A lysine on a helix of the target, the 5'-deoxynucleotidase HDDC2, stands out at this site: two acidic side chains of the starting 68-residue minibinder pair with it at once.

Target sequence: LKSNMAATSSTNSMRNMLQFMKLIGQLKRVPRTGWVYRKVKEPESVSDHMYRMAMMSLTITDPTVDRDRCIKLALVHDMAECIVGDIAPSDNVSKEEKHRREEEAMRHLSGLLPNGLRQEIYALWEEYETQSSAEARLVKQFDLLEMILQGHEYEQEEAAPGRLQEFFDSTSGRFHHPDVVEFVKCLNEERDSHMTSDGESNSEKRTAQSGNTDSTSQTS

Starting binder: GLREEILAELREQLREALKALRKVVQAQEDYIEAHGAAPTPTSIKLEATAEGYRAIIKTLQEMIKALQ

That lysine is Lys95. The site also includes the target's Glu96 and His99, a stretch from Glu126 to Ser132, and Arg137, Gly173 and Arg174. The binder's first helix makes most of the contacts. All structures and binding effects here are computed, so read them as predictions rather than measurements. Each variant is compared with its parent, the best design so far.

## Variant 1

Q: Is Gln13→Glu/Thr40→Asp a neutral change as far as predicted binding goes?

A: No, it's beneficial, and this variant becomes the parent. Neither binder position 13, in the first helix, nor 40, in a loop, holds a lasting contact with the target before or after. The contacts do not explain the gain, and neither mutation can be credited alone.

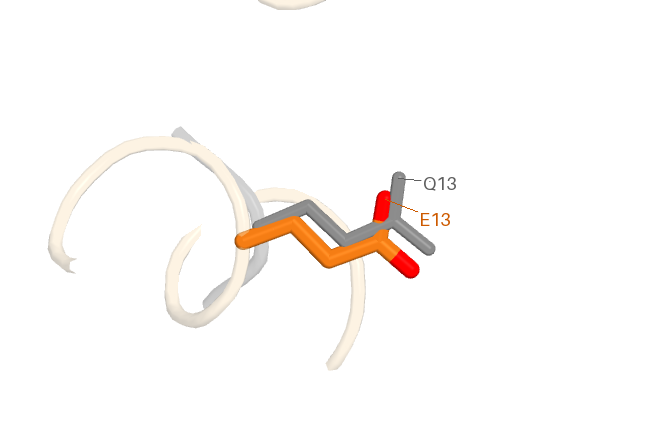
Gln13→Glu, with the old side chain in gray and the new in orange; target residues, otherwise blue, are too distant to appear. These views use one predicted model apiece and draw its polar contacts as dashes; some don't hold up in repeat predictions, and the text doesn't count them.

## Variant 2

Q: Is the Arg54→Glu variant predicted to be a stronger binder?

A: No, it models as a far weaker one, with no reliable placement on the target. In the parent, Arg54 reaches from the second helix to hydrogen-bond with the backbone of the target's Gln131 and rest against Ser132 and Arg137. Glutamate removes a like-charge pairing with Arg137, but it is shorter and cannot donate that hydrogen bond, so the lost contacts probably outweigh any relief.

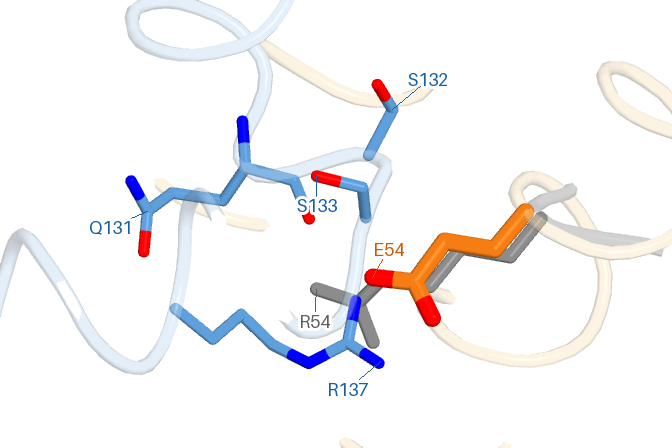
Arg54→Glu, overlaid on the parent's pose, with target residues Gln131, Ser132 and Arg137.

## Variant 3

Q: Does Lys23→Ile leave the binder's predicted affinity intact?

A: No, computed affinity drops sharply. Lys23, in the binder's first helix, has no consistent partner on the target, yet with isoleucine the binding arrangement becomes uncertain. The contacts offer no explanation.

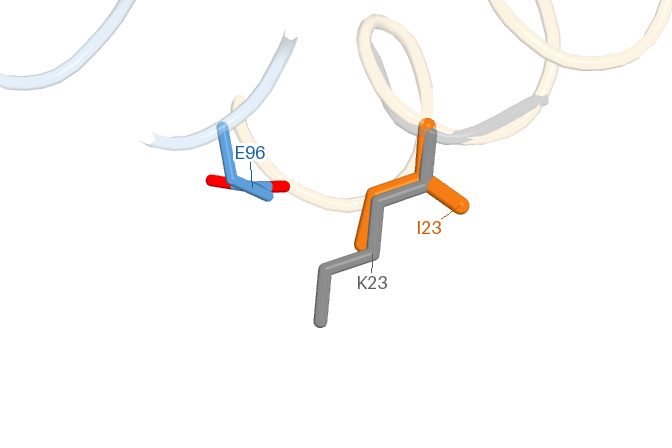
Lys23→Ile, overlaid on the parent's pose, with the target's Glu96.

## Variant 4

Q: Where does Ile32→Tyr/Glu51→Gln stand relative to the parent in predicted binding?

A: Far behind. In the parent, Ile32 of the first helix only grazes the target's Arg174, and Glu51 of the second just brushes Arg137. The variant has no convincing fit. A bulky ring may crowd one arginine, or a lost negative charge may matter near the other, but the effects cannot be separated.

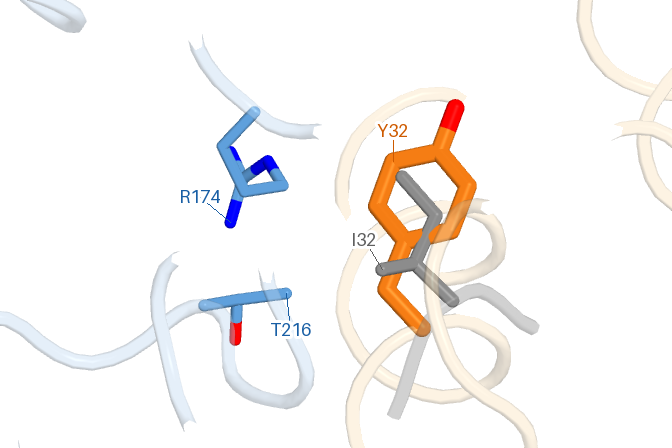
Ile32→Tyr with target residues Arg174 and Thr216.

## Variant 5

Q: Claim: the Asp30→Lys variant and the parent are predicted to bind about equally. True or false?

A: False; the variant is predicted to bind much worse and cannot be placed with confidence. Asp30, in the binder's first helix, forms a salt bridge with the target's Lys95. Reversing its charge likely turns that attraction into repulsion.

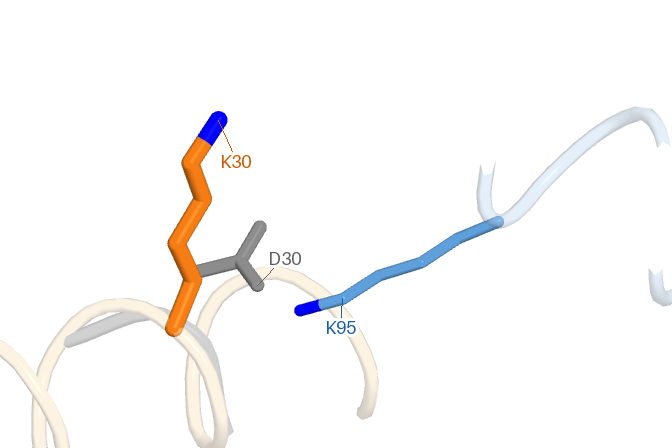
Asp30→Lys, overlaid on the parent's pose, with the target's Lys95.

## Variant 6

Q: Is Leu21→Met neutral for modeled binding?

A: No, it's highly detrimental. Leu21, in the binder's first helix, nestles against the target's Thr130 and Ser132, whereas the variant finds no dependable position. Both side chains are hydrophobic, so shape may be the issue: longer, more flexible methionine may fit poorly where branched leucine sits.

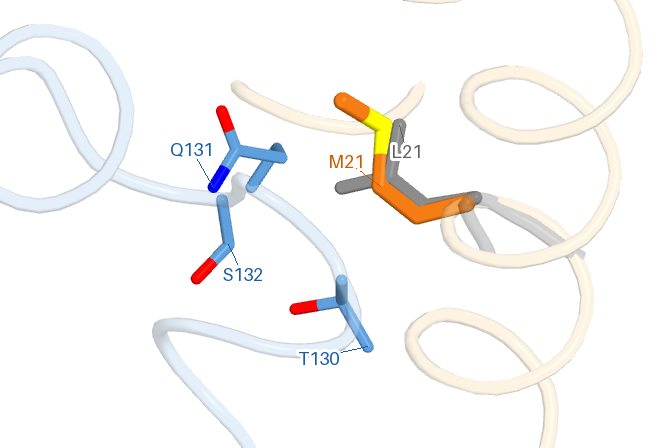
Leu21→Met, overlaid on the parent's pose, with target residues Thr130, Gln131 and Ser132.

## Variant 7

Q: Is the Leu18→Pro/Arg22→Tyr variant expected to bind more strongly?

A: No, it's expected to be far weaker, and its interface is unresolved. In the parent's first helix, Leu18 lies against the target's Glu126 and Thr130, while Arg22 forms a salt bridge with Glu96 and touches His99 and Thr130. Proline tends to disrupt helices, and tyrosine lacks the charge for that bridge. Either or both could be responsible.

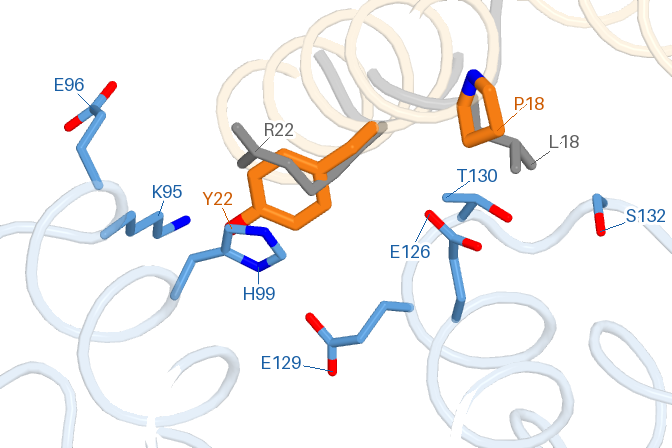
Leu18→Pro/Arg22→Tyr with target residues including Glu96, His99, Glu126 and Thr130.

## Variant 8

Q: Does Lys23→Arg leave computed affinity intact?

A: No, predicted affinity falls steeply, and no trustworthy complex emerges. Arginine keeps the positive charge yet fares badly, as isoleucine does, so charge alone seems insufficient at this first-helix position. Since the binder's Lys23 makes no stable target contact, the preference remains unexplained.

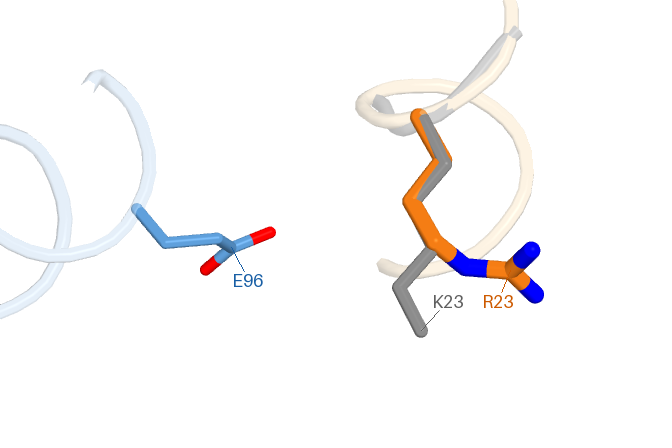
Lys23→Arg, overlaid on the parent's pose, with the target's Glu96.

## Variant 9

Q: Where does Leu21→Met/Glu29→Ile stand against the parent in modeled binding?

A: Far behind, with no well-defined interface. Besides changing the leucine that meets the target's Thr130 and Ser132, this variant removes the salt bridge from first-helix Glu29 to the target's Arg174. Leu21→Met is already very damaging alone, so the cost of losing Glu29 is unknown.

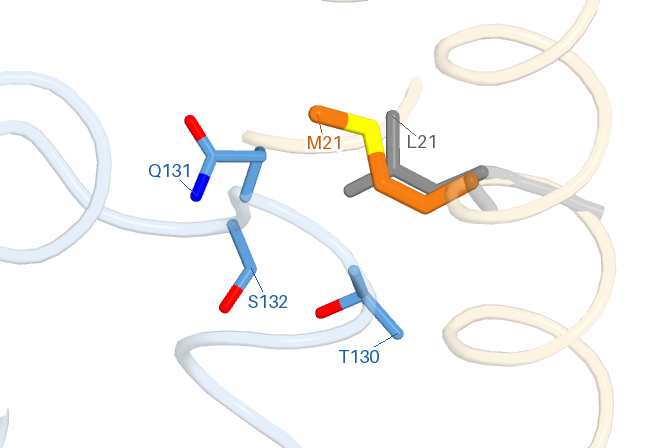
Leu21→Met from this variant, overlaid on the parent's pose, with target residues Thr130, Gln131 and Ser132.

## Variant 10

Q: Claim: the Gln26→Asp variant and the parent have about equal predicted affinity. True or false?

A: False; the variant is predicted to bind better and becomes the parent. Like glutamine, aspartate at this first-helix position leans on the target's Lys95, and the binder's Asp30 now packs against that lysine too. The added packing, perhaps helped by negative charge near Lys95, seems to outweigh the like charge of the target's nearby Glu96.

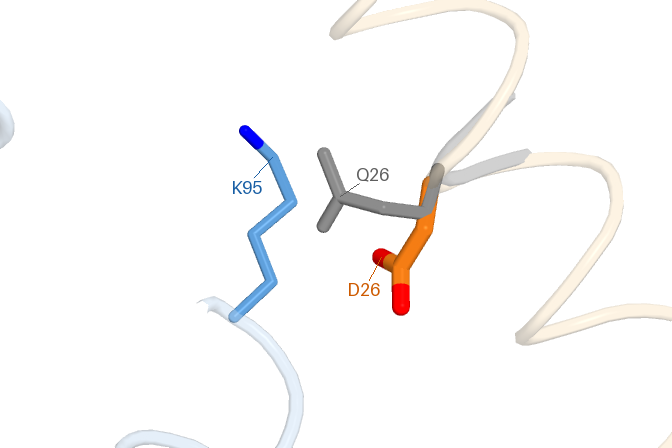
Gln26→Asp with the target's Lys95.

## Variant 11

Q: Is Asp26→Arg a neutral change for computed binding?

A: No, it's strongly detrimental, leaving the binder's placement in doubt. The parent's Asp26 sits against the target's Lys95 and near Glu96. Arginine could in principle suit Glu96, but a long, positive side chain beside Lys95 probably costs more.

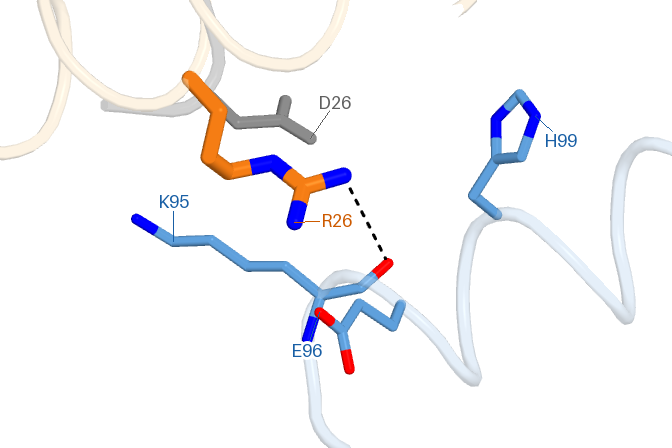
Asp26→Arg with target residues Lys95, Glu96 and His99.

## Variant 12

Q: Is Leu18→Gln/Glu33→Tyr predicted to make a stronger binder?

A: No, the prediction is a much weaker one. Both first-helix positions lose contact: Leu18 rests on the target's Thr130, whereas polar glutamine only skims Thr130 and Glu126. Glu33 forms a salt bridge with the target's Lys95, whereas tyrosine finds no lasting partner. Either loss could contribute.

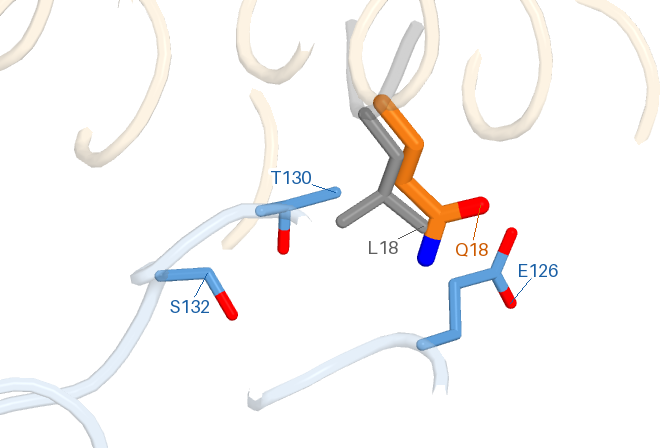
Leu18→Gln with target residues Glu126, Thr130 and Ser132.

## Variant 13

Q: Does Tyr31→Glu leave predicted affinity unchanged?

A: No, modeled affinity increases, and the mutation is carried forward. Neither side chain at this first-helix position engages the target consistently, and the binder's Arg54 even loses its hydrogen bond to the target's Gln131 backbone. The contacts do not account for the gain, though they suggest that this bond is dispensable.

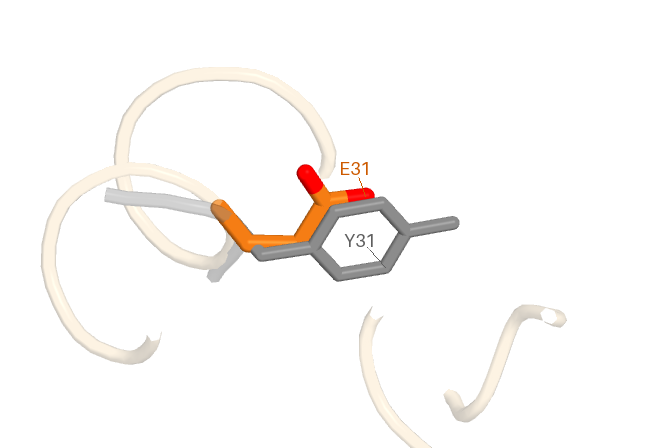
Tyr31→Glu, with no target residue near enough to be drawn.

## Variant 14

Q: Where does Arg22→Asn stand relative to the parent in expected binding?

A: Far behind, without a reliable bound arrangement. In this parent, first-helix Arg22 both hydrogen-bonds to and lies against the target's His99. Asparagine can form hydrogen bonds, but it probably lacks the reach, and it brings no positive charge to the target's neighboring glutamates.

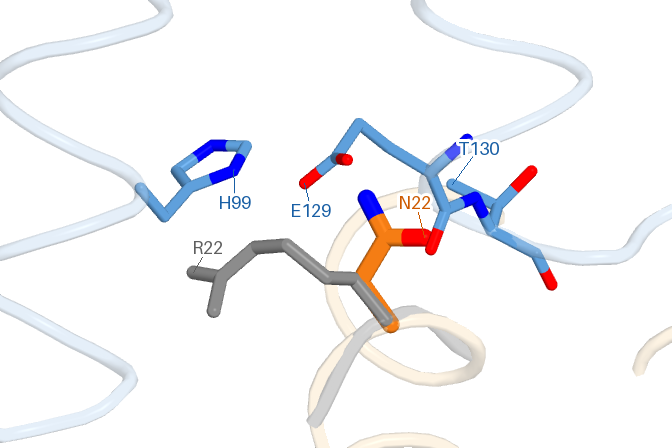
Arg22→Asn, overlaid on the parent's pose, with target residues His99, Glu129 and Thr130.

## Variant 15

Q: Claim: the Asp26→Tyr variant and the parent are modeled to bind about equally. True or false?

A: False; the variant is predicted to bind better and is kept. In the parent, Asp26 touches only the target's Lys95. Tyrosine spreads across Lys95, Glu96 and His99 and hydrogen-bonds to Glu129. Elsewhere, the binder's Leu18 gains packing against Glu126, while its Asp30 loses packing against Lys95 but keeps the salt bridge. A broad, uncharged ring with a polar tip plausibly suits this patch of mixed charges.

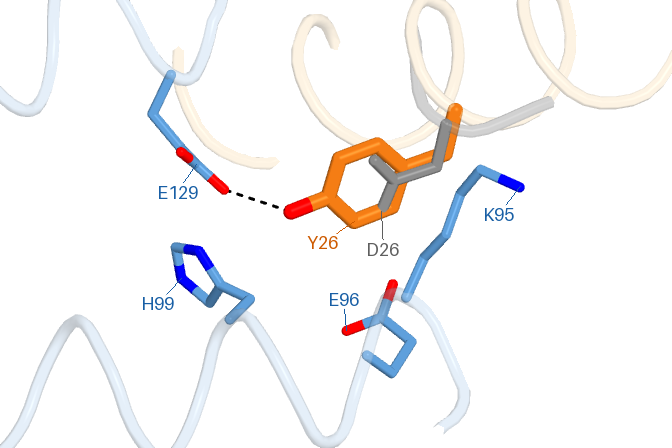
Asp26→Tyr with target residues Lys95, Glu96, His99 and Glu129.

## What the target favors

The best design overall is Gln13→Glu/Gln26→Tyr/Tyr31→Glu/Thr40→Asp. It is predicted to bind far better than the start, with a confidently modeled interface.

Final binder: GLREEILAELREELREALKALRKVVYAQEDEIEAHGAAPDPTSIKLEATAEGYRAIIKTLQEMIKALQ

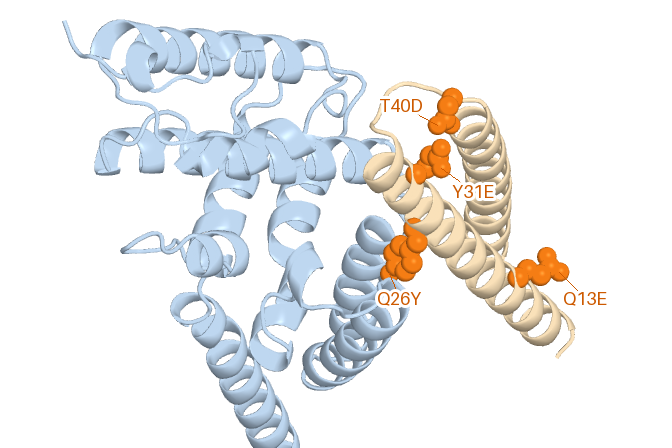
The final complex, with the target in pale blue, the binder in pale orange and side chains that differ from the start as orange spheres.

The predictions favor an interface carried by the binder's first helix. Hydrophobic Leu18, Leu21 and Val25 cover the target's Glu126 and Thr130 to Ser132. Long, positive Arg22 and aromatic Tyr26 share the target's Glu96, His99 and Glu129. Acidic Asp30 and Glu33 pair with Lys95, while the binder's Glu29 and Ile32 meet Arg174 through charge and packing, respectively. Beyond that helix, the binder's small Ala37 rests on Gly173, and its Arg54 on Ser132 and Arg137. Added acids without direct contacts, at binder position 31 and jointly at 13 and 40, are also favored, for unclear reasons.

The predictions disfavor positive side chains at binder positions 26 and 30, beside the target's Lys95, as well as asparagine at 22 and charge reversal at 54. They also counsel caution with conservative swaps: Leu21→Met and Lys23→Arg each carry a large predicted cost, even though Lys23 has no regular partner on the target.